Nanobody designs against bacterial L-rhamnose mutarotase

A tryptophan on one of the target's helices lies where CDR1 and CDR3 of the starting nanobody meet. The target is bacterial L-rhamnose mutarotase, and the site around this residue combines hydrophobic side chains, helical lysines and amides, and an exposed stretch of loop backbone. Structures and outcomes alike are predicted, so every effect on binding is a plausible guess, not a measurement.

Target sequence: MQRKAMVIGIKPECIEEYKKYHADPWPEVLECISKGNVKNFSIFIHGTILFGYFEYYGKNLQADMKKWGENKKMQEWWNIHIPMLEPLEKGKRDDGWIYMDEIFHSI

Starting nanobody: EVQLVESGGGLVQAGGSLRLSCAASGSISDAGLMGWYRQAPGKQRVVVASIYSDGDKKYSNSVKGRFTISRDNAKNTVYLQMNSLKPEDTAVYYCWLVFSPIKFYWGQGTQVTVSS

The predicted pose of the binder on its target:
């Protein structure tokens, strides 16, 4: 099992719409996440910073992510939401989310 | 990790055409969603064209019939053919690739300026 924490920016004008969608997510999106062996996926916001956390219980994250990418409802969800996001590190566009090191964990 | 480099922008007169290219440093064949968005100064980002994993394409109403998105998986490149350009199309154009909600990439952008 792997714990993943990550951060990204959001454009200020998109915050209310982003929250609205995530308050009532599409059932197909939730199903897709669950089938990808992901649990406890939460997104938190402070100002214009989004903080994401999830736990991965699968054996091959890349293979599970590929199946996510093949679902058309998931792709429609991304087409709406990813353009609302903004990288935190200007000039670094290798990844959207910035993954964080885990420095403490209590059972 | 995939880096995306846009090219093909520039200055063009209204009614003209440009072809944007987005070269990826890795394979694009497994991307679930790829596309182009643009941002003009003081304006919100707008997705202008997308390709879904099944090959379906979606365009914003403002560019339908004028812009065409395509991909060449052998060259790991996404294209945006822009015809009948208008001053309103002036913006920085960014390509993007999505493999999953936790793995996606943006390019640095290419400027398109359409003069009257």
């Amino acid at each position: 099992m792997q714990r993943k924490a990550m951060v990204i920016g959001i454009k200020p004008e998109c915050i209310e719409e982003y929250k609205k969608y995530h308050a009532d997510p599409w059932p197909e999106v939730l199903e897709c996440i669950s089938k990808g062996n992901v649990k406890n996926f939460s997104i938190f916001i402070h100002g214009t910073i989004l903080f994401g956390y999830f736990e991965y219980y699968g054996k091959n994250l890349q293979a599970d992510m590929k199946k996510w990418g093949e679902n058309k409802k998931m792709q429609e969800w991304w087409n709406i939401h990813i353009p609302m996001l903004e990288p935190l590190e200007k000039g670094k566009r290798d990844d959207g989310w910035i993954y964080m090191d885990e420095i403490f964990h209590s059972i | 990790e995939v880096q995306l480099v846009e090219s093909g922008g520039g200055l063009v007169q209204a009614g003209g055409s440009l072809r944007l290219s987005c070269a990826a440093s890795g394979s694009i064949s497994d991307a679930g969603l790829m596309g182009w968005y643009r941002q003009a100064p003081g304006k919100q980002r707008v997705v202008v064209a997308s390709i879904y994993s099944d090959g379906d394409k979606k365009y914003s109403n403002s560019v339908k019939g004028r812009f065409t998105i395509s991909r060449d998986n052998a060259k790991n490149t996404v294209y945006l053919q822009m015809n009948s350009l208008k001053p309103e199309d002036t913006a920085v154009y960014y390509c993007w690739l999505v493999f999953s909600p936790i793995k996606f990439y943006w390019g640095q952008g290419t400027q398109v300026t359409v003069s009257s």

Numbering is sequential along each chain and follows no antibody scheme. The binder's CDR1 and CDR2 lie along the target's helical surface from Lys66 to Asn79, while CDR3 reaches from the target's Trp78 and Ile82 to the loop around Gly96. Every swap is in the binder and is made on the running best, initially the starting design.

Round 1. S53F, I102Y and Y105Q together are far inferior by the score and are dropped. In the running best, the binder's Ser53 hydrogen-bonds to target Gln75, Ile102 nestles among target Met6, Phe54, Met65 and Tyr99, and Tyr105 lies against target Asp94 and Asp95. The variant cannot be placed reliably. The new rings may crowd their sites, but no single swap can be blamed.

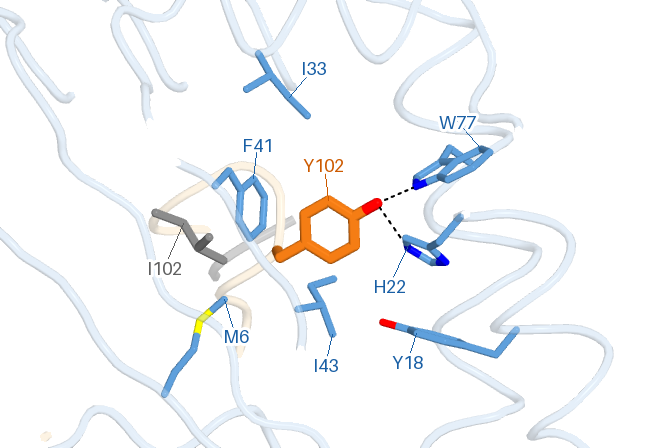
I102Y near target Met6, Phe41 and Trp77, with the old side chain gray, the new one orange and target residues blue. Dashes in these pictures mark polar contacts in a single prediction; the text goes by what most predictions agree on, which may be fewer bonds.

Round 2. S53E in CDR2 comes out level with the running best and is not kept. Glutamate retains the backbone hydrogen bond to target Gln75, gives up serine's side-chain bond and touches target Glu70. That side-chain bond appears dispensable.

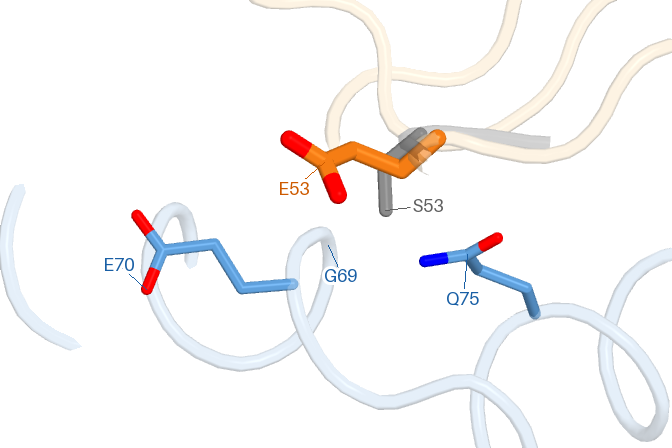
S53E with target Gly69, Glu70 and Gln75.

Round 3. D30G in CDR1 makes no real difference, so the aspartate stays. It forms a salt bridge with target Lys66, whereas glycine has no lasting contact. The ion pair seems to add little, perhaps because water competes for both charges.

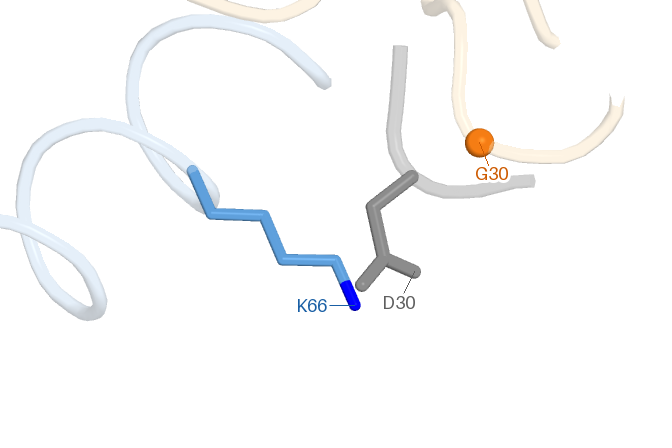
D30G with target Lys66.

Round 4. W96V in CDR3 also ties and is set aside. The binder's tryptophan covers target Asn79, Ile82 and Pro83, while valine only grazes Ile82. Framework residues may compensate: the binder's Tyr37 now hydrogen-bonds to Asn79 and meets Pro83, and its Val47 switches from Pro83 to Asn79.

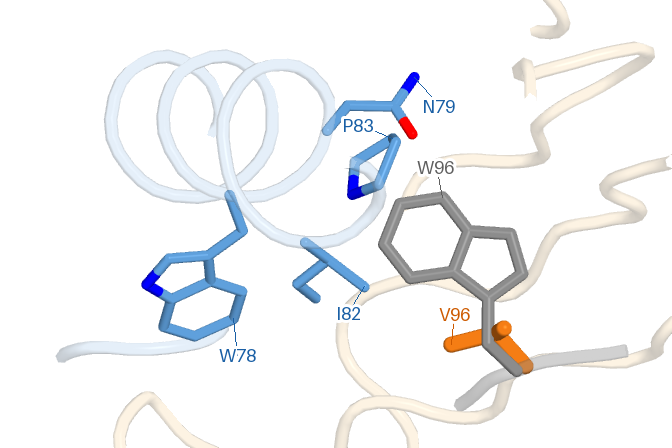
W96V with target Trp78, Asn79, Ile82 and Pro83.

Round 5. The combination of G32Y, S50G and S100F is inferior by the score and is discarded. Beforehand, the binder's Gly32 skims target Gly69 and Gln75, Ser50 hydrogen-bonds to target Asn79, and Ser100 rests against target Met65. The variant has no dependable binding geometry. Adding rings close to the helix and removing a hydroxyl are both possible causes.

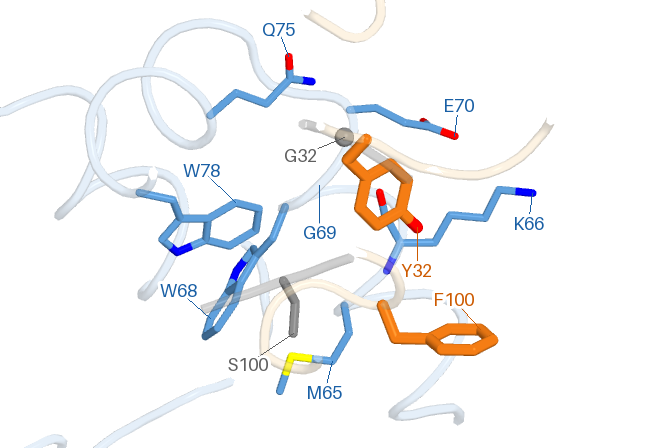
G32Y and S100F with target Met65, Lys66, Gly69 and Gln75.

Round 6. D30E leaves the score essentially unchanged and is not adopted. Glutamate makes the same salt bridge to target Lys66 as aspartate. With glycine also tolerated, this CDR1 position looks permissive.

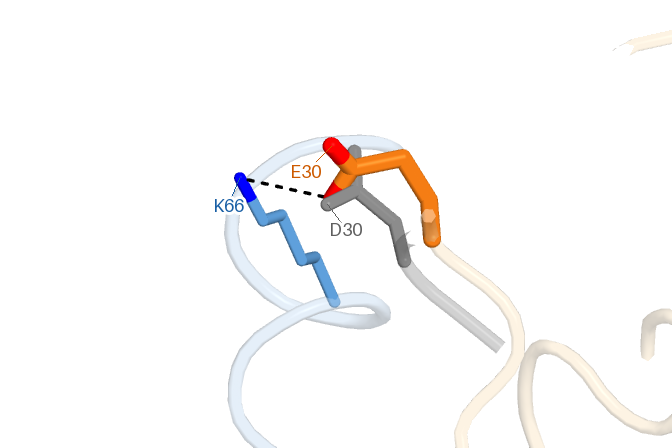
D30E with target Lys66.

Round 7. G32R, L33M and Y52W give a design that is far inferior by the score, and the running best stands. The binder's Leu33 had fitted against target Gln75, Trp78 and Asn79, and its Tyr52 against Lys72, Gln75 and Glu76. Arginine at 32 could put a positive charge near target Lys66, but the predicted arrangement is too uncertain to test that idea.

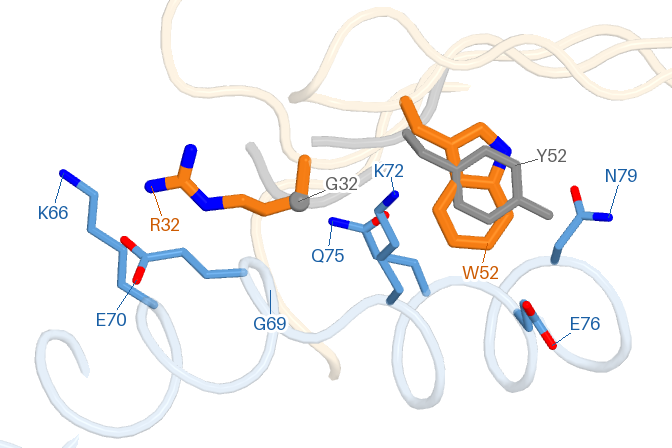
Y52W and G32R with target Lys66, Gly69, Lys72, Gln75 and Glu76.

Round 8. With G32D, Y52M and P101V, the design is inferior by the score and goes no further. The binder's Asp32 forms a salt bridge to target Lys66, but its Asp30 loses one, so the ion pair merely moves. Met52 keeps target Gln75 without tyrosine's reach to Lys72 and Glu76. Val101 retains proline's contacts with target Trp68 and Trp78 and adds Met65, yet lacks the backbone hydrogen bond to Trp97. Thinner CDR2 coverage or a looser CDR3 could be responsible.

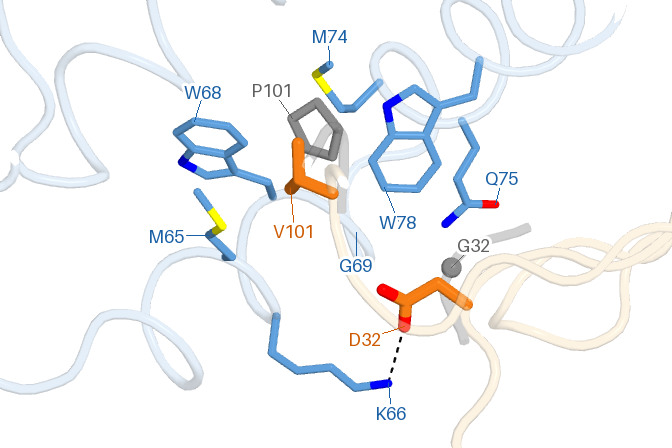
P101V and G32D with target Met65, Lys66, Trp68, Gly69 and Trp78.

Round 9. L33R alone is inferior by the score, and leucine stays. Arginine still touches target Trp78 and Asn79 and even hydrogen-bonds to Asn79, but it loses Gln75. Meanwhile the binder's Ser50 loses its own bond to Asn79, and Val47 leaves target Pro83. A long, charged side chain seems to disturb a spot that compact leucine fills well.

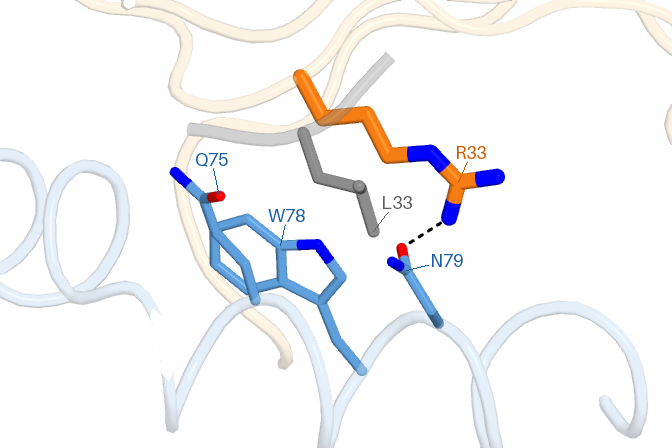
L33R with target Gln75, Trp78 and Asn79.

Round 10. L33R, S53Y and S100D prove far inferior by the score and are rejected. No trustworthy placement emerges. The arginine is already unfavorable alone, and the larger fall suggests a further cost from a ring replacing the serine at target Gln75, a charge beside target Met65, or both.

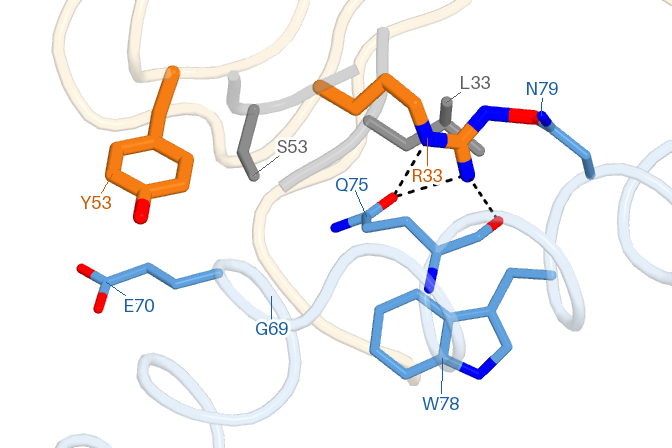
L33R and S53Y with target Gly69, Gln75, Trp78 and Asn79.

Round 11. Y105F in CDR3 scores on a par with the running best, which is retained. Phenylalanine stays against target Asp95 and loses Asp94. The tyrosine hydroxyl apparently matters little beside this acidic loop.

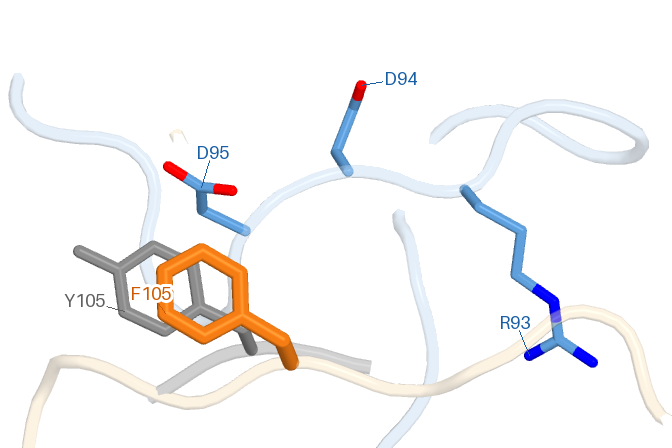
Y105F with target Arg93, Asp94 and Asp95.

Round 12. I102T is superior by the score and becomes the running best. Threonine keeps isoleucine's contacts with target Met6 and Tyr99 while giving up Phe54 and Met65. Its side chain now hydrogen-bonds to Tyr99, where isoleucine used its backbone, and its main chain pairs with that of target Trp97. The binder's Pro101 loses its bond to Trp97. A smaller branched residue with a hydroxyl probably lets CDR3 settle more closely along the target's backbone, and here that seems to outweigh hydrophobic bulk.

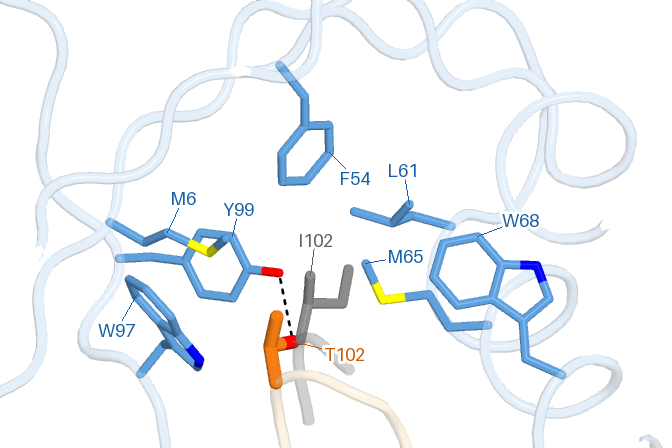
I102T with target Met6, Phe54, Met65, Trp97 and Tyr99.

Round 13. D56P, S100W and P101N, made on the Thr102 design, are far inferior by the score and are not carried forward. They remove the binder's Asp56 salt bridge to target Lys72, put a large ring beside target Met65, and replace the proline lying against target Met65, Trp68 and Trp78. The modelled complex is unreliable, so the effects cannot be separated.

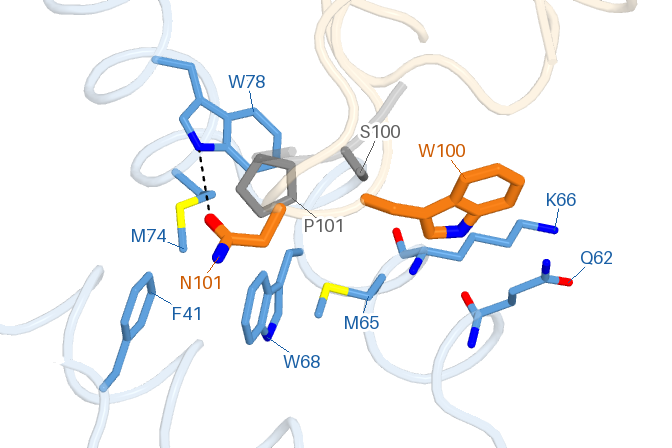
P101N and S100W with target Met65, Trp68 and Trp78.

Round 14. G32L, S100T and F104I together are superior by the score, and all three join Thr102 in the running best. The binder's Leu32 rests against target Lys66 and Gly69, where glycine offered hardly any surface. Thr100 preserves serine's contact with target Met65. Ile104 keeps target Ile82 and Gly96 but sheds phenylalanine's contacts with Ile8, Leu85 and Trp97, and its backbone now bonds to Asp95 as well as Gly96. Elsewhere, the binder's Arg45 gains a salt bridge to target Glu13, and Asp30 a backbone hydrogen bond to Lys66. Fuller helix coverage and added backbone pairing are plausible reasons, though no swap is isolated.

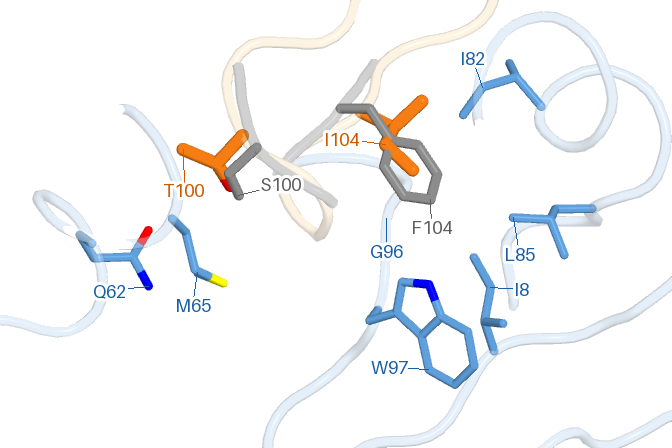
F104I and S100T with target Ile8, Met65, Ile82, Leu85, Gly96 and Trp97.

Round 15. D56H in CDR2 is inferior by the score, so aspartate remains. The salt bridge to target Lys72 gives way to a glancing touch, and two CDR3 contacts, with target Asp94 and Gly96, also lapse. Histidine is mostly neutral and presumably a poor partner for lysine. This ion pair appears to matter more than the one lost in round 3.

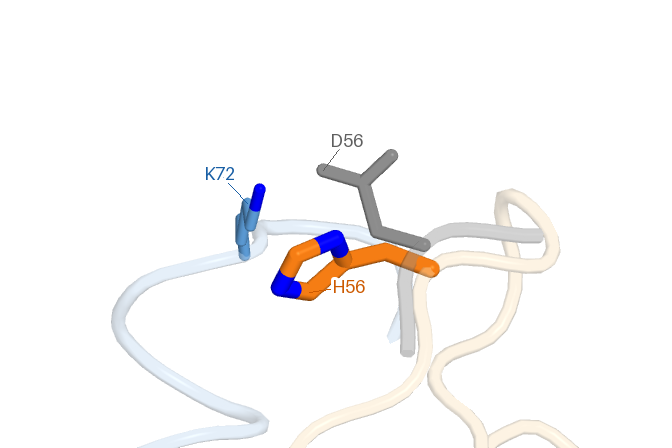
D56H with target Lys72.

Round 16. D30S, S53V and D54L yield a variant far inferior by the score, leaving the running best unchanged. The binder's Ser30 loses hold of target Lys66. Val53 touches target Gly69 and keeps only the backbone bond to Gln75. Leu54 abandons a salt bridge with target Lys72 and just brushes Glu70. Since positions 30 and 53 tolerated other swaps earlier, losing Asp54 is the leading suspect, although it is never changed alone.

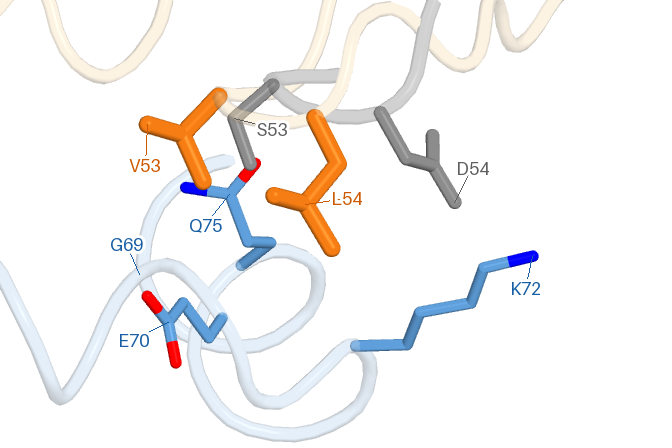
S53V and D54L with target Gly69, Glu70, Lys72 and Gln75.

The overall best is the round 14 design, carrying G32L, S100T, I102T and F104I. It is far superior to the start by the score, and its interface is predicted with confidence.

Final nanobody: EVQLVESGGGLVQAGGSLRLSCAASGSISDALLMGWYRQAPGKQRVVVASIYSDGDKKYSNSVKGRFTISRDNAKNTVYLQMNSLKPEDTAVYYCWLVFTPTKIYWGQGTQVTVSS

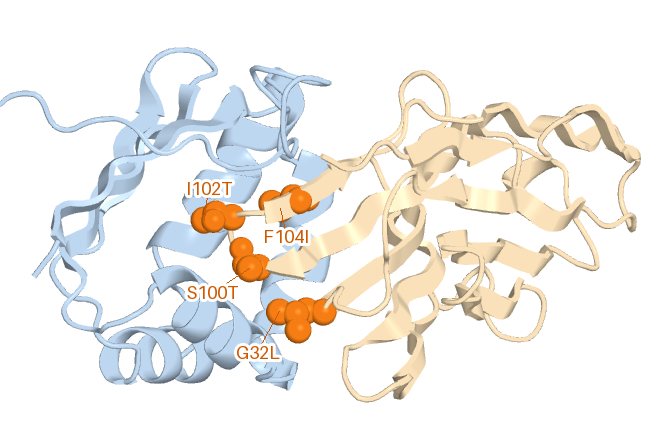
The final complex, with the target pale blue, the binder pale orange and side chains that differ from the start as orange spheres.

The predictions favor a binder whose CDR3 pairs with the target's backbone from Asp95 to Trp97. A small, hydroxyl-bearing threonine at binder position 102 has the clearest support, since it also bonds to target Tyr99. Isoleucine at 104, threonine at 100 and leucine at 32 are favored as a set, placing moderate side chains against target Ile82, Met65 and Lys66 respectively.

Along the helices, the predictions favor leucine at binder position 33 against target Trp78, and acidic residues facing target Lys72, at 56 and probably 54. The binder's Ser50, Tyr52 and Pro101 remain in the best design, but are never tested singly. Binder positions 30, 53, 96 and 105 tolerate the single swaps tried. Avoid arginine at 33 and removing the charge at 56. Large rings at 32, 53, 100 and 102 also call for caution, although they appear only in inferior combinations and their individual cost to predicted binding is unknown.